# Mutations in a minibinder against a Deinococcus amidase family protein

The target was an N-acetylmuramoyl-L-alanine amidase family protein from Deinococcus, or possibly one domain of it.

Target sequence: MGAVVEKQVALDVSLRVRDLLRPAGVEVVMTRETDRELLPDKAADLQARAALGTPGTQLFLSIHVNAMPAASALRGYGVETWWNPNHPLSSAFAALLQTNVIAVTGAFSQGLKNNRALAVLRNSRIPAALIEIGYTSHPVDGLNLQNPNYLDRVALGIAQGVREALVTGVSASGVAGAGK

Starting binder sequence: MKKVKKLLKKFKKEKDGKITKEDLKEIFDVAEEKDKEGIKIVIDQLLEKKDEEGKDYVPFKFVARGMFQVPIFNNDLGGDLDYTFENFLKDLE

Backbone model:
Amino acid sequence: MGAVVEKQVALDVSLRVRDLLRPAGVEVVMTRETDRELLPDKAADLQARAALGTPGTQLFLSIHVNAMPAASALRGYGVETWWNPNHPLSSAFAALLQTNVIAVTGAFSQGLKNNRALAVLRNSRIPAALIEIGYTSHPVDGLNLQNPNYLDRVALGIAQGVREALVTGVSASGVAGAGK
Amino acid sequence: MKKVKKLLKKFKKEKDGKITKEDLKEIFDVAEEKDKEGIKIVIDQLLEKKDEEGKDYVPFKFVARGMFQVPIFNNDLGGDLDYTFENFLKDLE
């Protein structure tokens, strides 16, 4: 499964997430669905906010699919969610994503990661997370990531995590200047 | 997966949370033919993880999680998003 297919899987899941969130009253902006193919990391990015009364983006989510070289194919697998200390709520947002995706999919959990600075996370002024939903190079993940019903499970878990974050206030305040 | 679930219930009671390579072979052996390919893929993953950690067993929870993947691989659950890993674990109680 090559880099084009990995980007397509990440985009596919992102669109499924969008389609689950918008009817639930969450405004979703896709930042890369029309972007040129600049990045080697097979990513699709989502920005979300509650539709009612919130003036600005409340959460940033990057969805990734990865692969290992053939010689190391069995060494990468499972789901992990990354956060950086860009915002005090990012780790809680990442936890909501990880917990919900694992619950729906049953995928192997690699847990939360924060031991590398990731540009899309560290530069965010709002709670931000990056979820690696699996490795196309691994036999388990590879079967799952080709299965539309599995991708629906991934998207449901992500959407539930985003919705829970918005409902419980694990998100950026939309009220400018109120807390001075 | 009926016989596999039955064996997992037995292992949960008897193995003190530690599943050996021989136990995994028994899981493979009782499985229906349609499930054997998916089960083998899961077992290989579990054994690789065990070997990376320098252990001679796999924790039961990892085995149960792995076996939940098999009906997903086979599309046996279809679009039933309400059946989750928590449901699978309850079936083993």

All structures and binding effects were computed with a model, not measured.

Round 1. The mutation I72→Y enlarged a residue in binder helix 4 that lay against target Y150 and hydrogen-bonded through its backbone to target N147. The variant was a far poorer predicted binder than the starting design. It could not be placed reliably on the target, so crowding by the ring was only a possible cause.

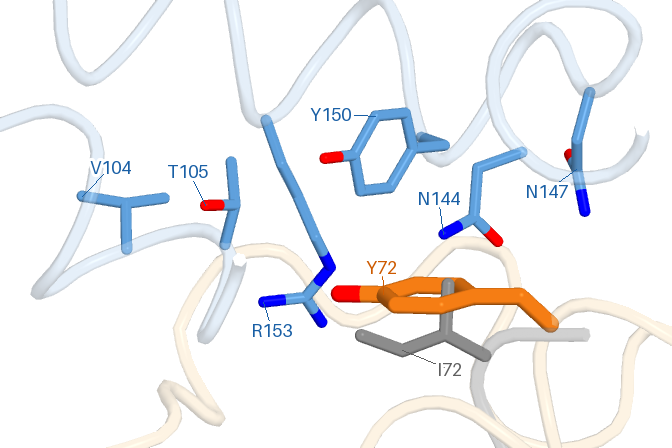
I72→Y near target N147, Y150 and R153, with the old side chain gray, the new one orange and target residues blue. In every panel, a dashed line is a polar contact in that particular model; some don't hold up in repeat predictions, and the text doesn't count them.

Round 2. I41→W, I72→M and L81→Y were made together. Binder I41 had touched target P139 and V140, I72 had met target Y150, and L81 had rested on target D152, R153 and L156. Predicted affinity decreased, and no dependable pose emerged. The aromatics may have been too bulky for these patches, though no single mutation could be blamed.

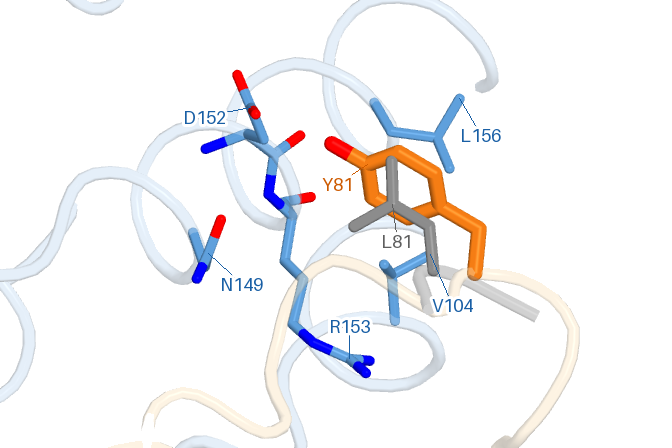
L81→Y, overlaid on the earlier pose, beside target D152, R153 and L156.

Round 3. V42→Y, Q45→Y and D80→Y introduced three tyrosines. In binder helix 3, V42 had grazed target V140 and Q45 had contacted target Y77, H138 and V140; the backbone of binder loop residue D80 had bonded to target R153. This design ranked far lower. Its placement was uncertain, and poor accommodation of one or more rings remained a guess.

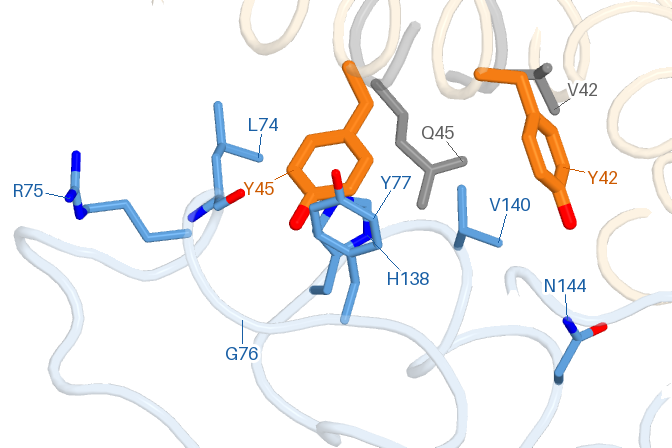
Q45→Y and V42→Y, overlaid on the earlier pose, with target Y77, H138 and V140.

Round 4. K12→R exchanged one positive side chain for another in binder helix 1, at a position without steady target contact. The variant was predicted to bind worse and had no reliable pose. The contacts offered no explanation.

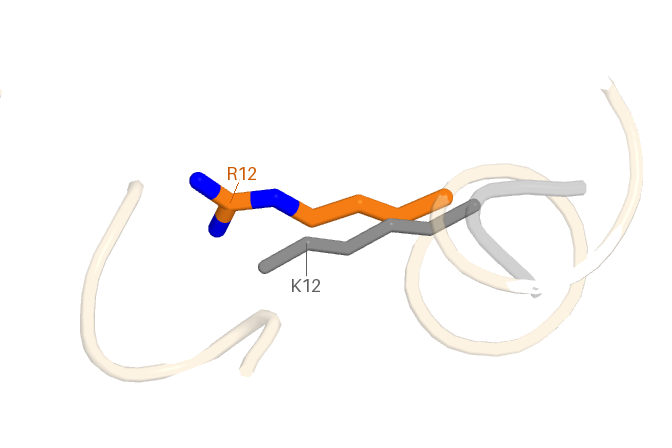
K12→R, with no target residue close enough to draw.

Round 5. D82→N removed a charge from a binder loop residue that made no consistent contact with the target. Predicted affinity decreased sharply, and the binding geometry was again unresolved. Such sensitivity to mild changes outside the contact surface suggested that the starting pose was only marginally favored.

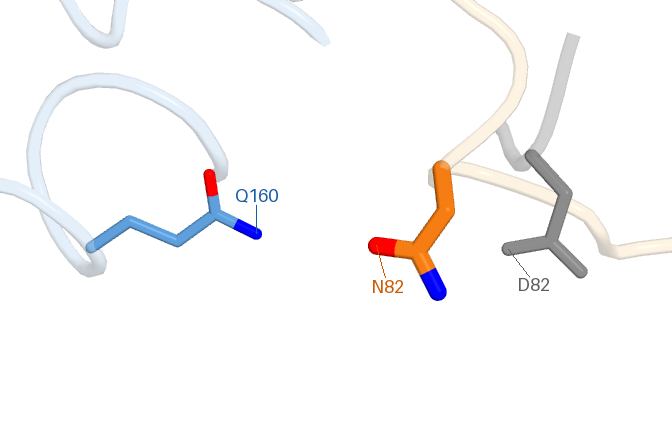
D82→N, shown with target Q160.

Round 6. This round combined E48→W, F73→T and N75→S. Binder E48 had brushed target L74 and R75, F73 had covered target V140, L143 and N144, and N75 had hydrogen-bonded to target N147 and N149. The result ranked far lower, leaving the starting design as the running best. No trustworthy pose was available, but serine may have been too short to keep the asparagine's bonds.

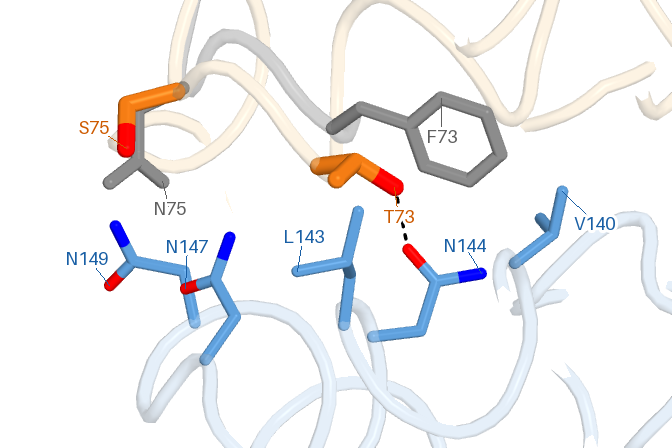
F73→T and N75→S beside target V140, L143, N144, N147 and N149.

Round 7. Q45→T shortened the binder helix 3 residue that lay against target Y77, H138 and V140. The variant was predicted to bind far better and became the running best. T45 still touched Y77 and H138 and added a hydrogen bond to H138. Elsewhere, binder L46 replaced F62 against target F108, binder R65 bonded to the backbone of target G106, and binder I72 reached target R153. Threonine holds a hydroxyl close to the main chain, which probably let the helix settle against the histidine without having to accommodate a long, flexible glutamine.

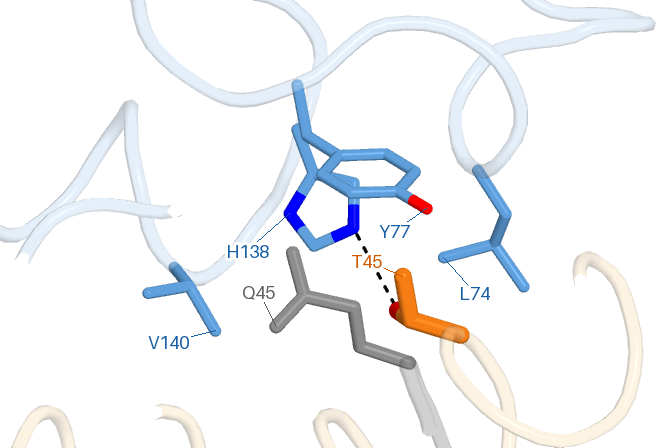
Q45→T among target L74, Y77, H138 and V140.

Round 8. On the T45 design, I41→V trimmed one carbon from a side chain that now touched only target P139. It ranked lower and was not kept. V41 contacted both P139 and V140 on the target, so the contacts did not account for the decline.

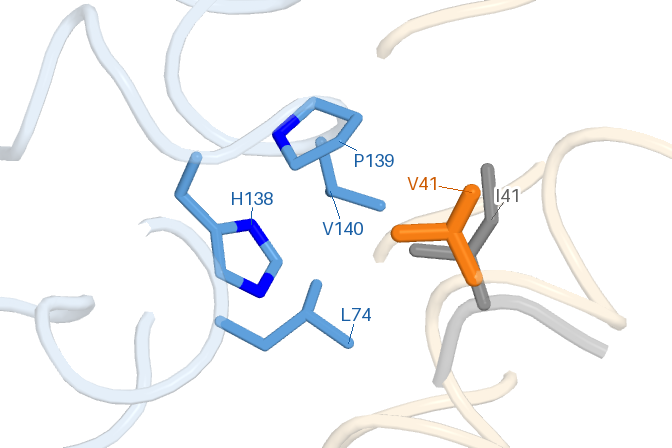
I41→V next to target H138, P139 and V140.

Round 9. K12→R and I41→V were tried again, together with F73→A. Binder K12 had no steady contact, I41 touched target P139, and F73 lay on target V140 and L143 while its backbone bonded to target N144. Predicted affinity increased, and all three mutations were carried forward. R12 stayed out of contact, V41 touched P139 and V140, and A73 kept the backbone bond without the ring's packing. Binder Q69 gained contact with target G106 and A107, while binder I72 and G78 lost their links to target R153 and N149, respectively. K12→R and I41→V had each ranked lower alone (K12→R on the starting design), so removing the ring was the likeliest source of the gain, perhaps by letting helix 4 reseat. F73→A was not tested alone, however.

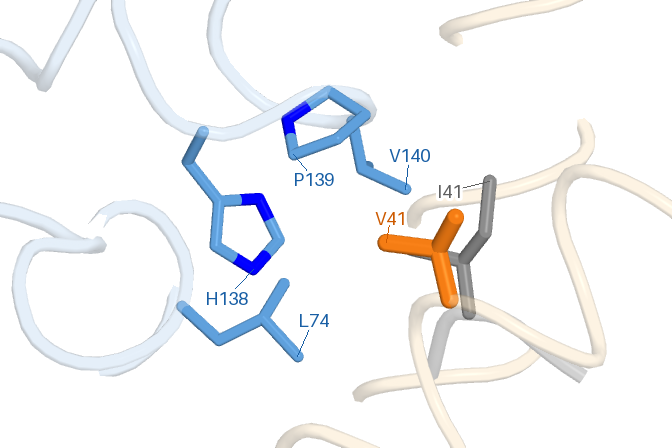
I41→V, one of this round's three mutations, with target P139 and V140.

Round 10. Y83→W enlarged a binder loop residue whose backbone hydrogen-bonded to target R153. It gave a far poorer predicted binder than the running best. W83 kept that bond, but binder R65 lost its bond to target G106, binder Q69 left target A107, and binder L81 left target D152. The larger ring may have shifted the loop and disturbed the fit of helix 4.

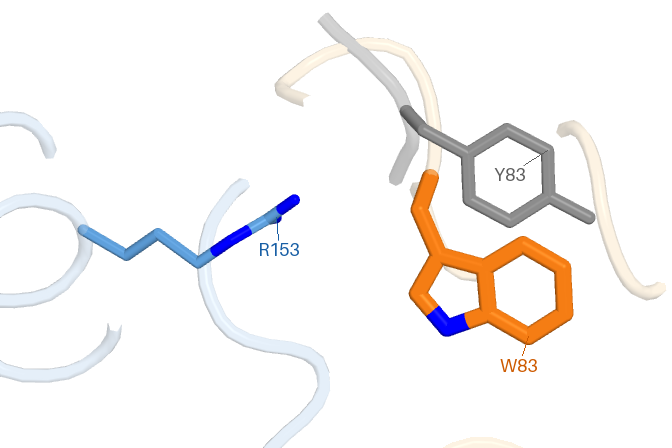
Y83→W alongside target R153.

Round 11. Q69→D, N75→L and G78→H came together. Binder Q69 had bonded to the target's T105 backbone and N144 and touched its G106 and A107; N75 had bonded to target N147, and G78 had skimmed target N149. Predicted affinity decreased greatly, and no pose was dependable. Any of the three could have contributed: aspartate lacks glutamine's reach and hydrogen-bond donor, leucine's side chain cannot hydrogen-bond, and replacing glycine restricts a loop's shape.

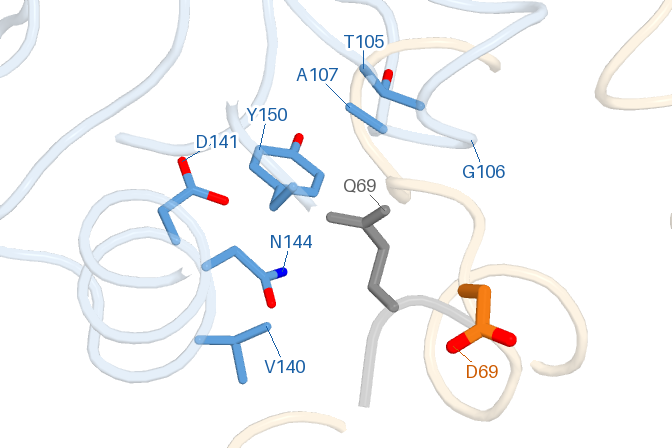
Q69→D, overlaid on the earlier pose, near target T105, G106, A107 and N144.

Round 12. F62→D, P71→M and I72→L all fell in binder helix 4. In the running best, F62 touched target F108, P71 had no steady contact, and I72 lay against target N144 and Y150, with a backbone bond to target N147. The combination ranked higher and became the running best. D62 still touched F108, M71 made no steady contact, and L72 kept the backbone bond while contacting target Y150 and R153. Binder G78 regained its bond to target N149, although binder E48 lost a salt bridge to target R75 and binder Q69 stopped packing against target G106. Leucine may have fitted better, or removing proline may have steadied the helix; the effects were not separated.

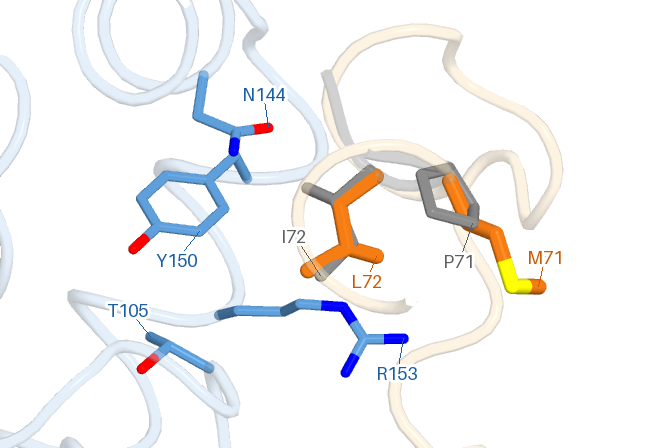
I72→L and P71→M with target N144, Y150 and R153.

Round 13. The mutations were L46→W, R65→K and Q69→R. Binder L46 had touched target F108, while R65 and Q69 had together bonded to the target backbone from T105 to A107, with Q69 also bonding to target N144. Predicted affinity was about the same, and the running best stood. R69 kept the T105 bond and added a salt bridge to target D141 and a hydrogen bond to target Y150. However, positions 65 and 69 both lost their bonds to target G106, and W46 hardly reached F108. Gains and losses may have cancelled.

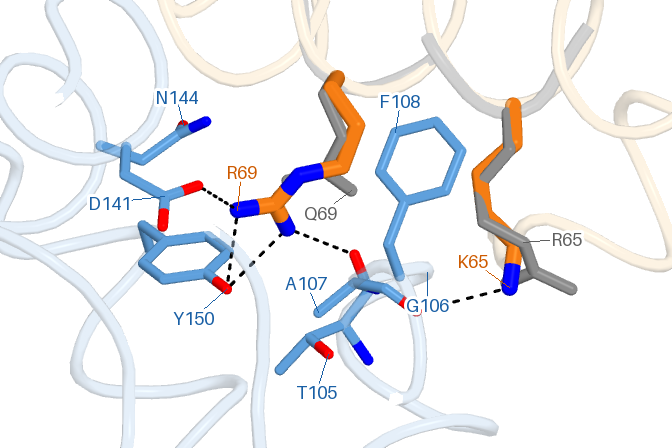
Q69→R and R65→K near target T105 to F108, D141 and Y150.

Round 14. Q69→I, A73→I and L81→D changed three contact residues. Binder Q69 had bonded to target T105, G106 and N144, A73 had met target L143 and N144, and L81 had rested on target D152, R153 and L156. The variant was predicted to bind far worse and could not be positioned reliably. Plausible causes were lost side-chain hydrogen bonds at 69, renewed bulk at 73, and a negative charge beside target D152 and L156.

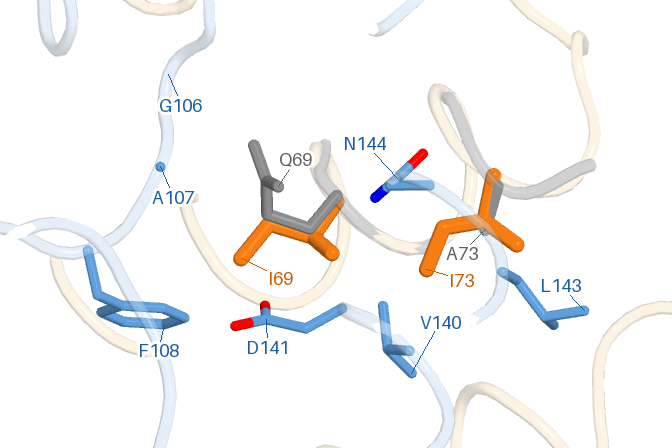
Q69→I and A73→I, overlaid on the earlier pose, with target G106, A107, L143 and N144.

Round 15. K49→E, E52→Q and D62→N altered the binder's charges. K49 had grazed target Y77, E52 had formed a salt bridge with target R75, and D62 had touched target F108. The design ranked about level with the running best and was not adopted. E49 hydrogen-bonded to Y77, N62 stayed on F108, and Q52 only brushed R75. Binder E48 took over the salt bridge, which may have offset the loss.

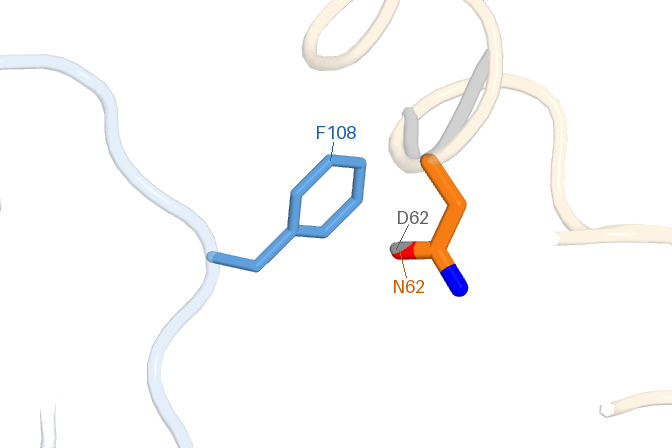
D62→N beside target F108.

Round 16. L77→I moved a branch point in a binder loop residue that only lightly touched target R153. Predicted binding was essentially unchanged, so L77 stayed. I77 was just as peripheral, and the loss of binder G78's bond to target N149 apparently mattered little.

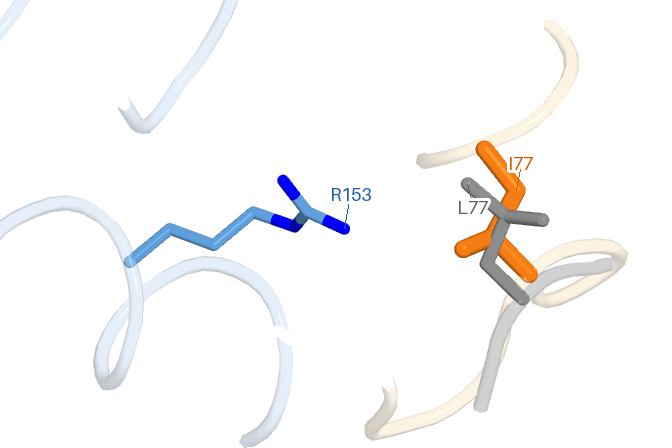
L77→I near target R153.

Round 17. L46→M put a more flexible side chain where binder leucine had met target F108. The variant was neither a better nor a poorer predicted binder, and L46 was retained. M46 made no steady target contact, suggesting that this packing contributed little.

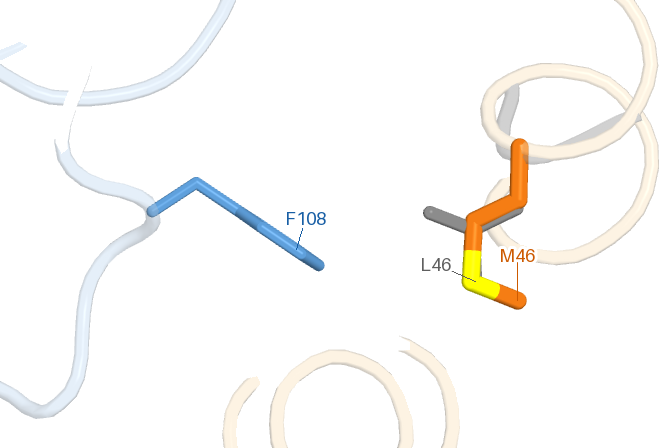
L46→M, shown with target F108.

The best design overall came from round 12 and was a far better predicted binder than the start, with a confidently modelled interface. It carried K12→R, I41→V, Q45→T, F62→D, P71→M, I72→L and F73→A.

Final binder sequence: MKKVKKLLKKFRKEKDGKITKEDLKEIFDVAEEKDKEGIKVVIDTLLEKKDEEGKDYVPFKDVARGMFQVMLANNDLGGDLDYTFENFLKDLE

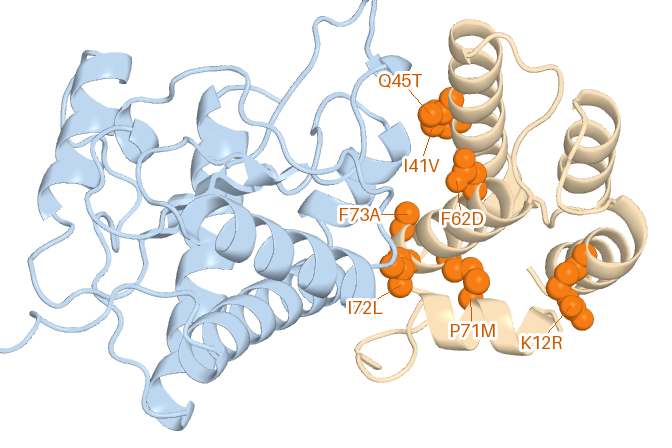
The final complex, with the target pale blue, the binder pale orange and side chains that differ from the start as orange spheres.

The predictions favored compact side chains and well-placed hydrogen bonds. The clearest preference was threonine at binder position 45, bonding to target H138 beside Y77. On binder helix 4, long hydrogen-bond donors at 65 and 69 engaged the target backbone from T105 to A107, with arginine and glutamine faring about as well as lysine and arginine. Leucine at 72, against target Y150 and R153, and alanine at 73, against target L143, were favored within combinations. The following binder loop supplied an amide at 75 for target N147 and N149, an aliphatic side chain at 81 for the patch around target L156, and backbone bonds from 80 and 83 to target R153. Binder positions 46, 62 and 77 tolerated the changes tried. The predictions argued against tyrosine at 72, tryptophan at 83 and, on the starting design, asparagine at 82. Less certainly, because they came in combinations, they also disfavored aromatics at 41, 45 and 81, aspartate at 81, short or nonpolar residues at 69, and loss of the amide at 75.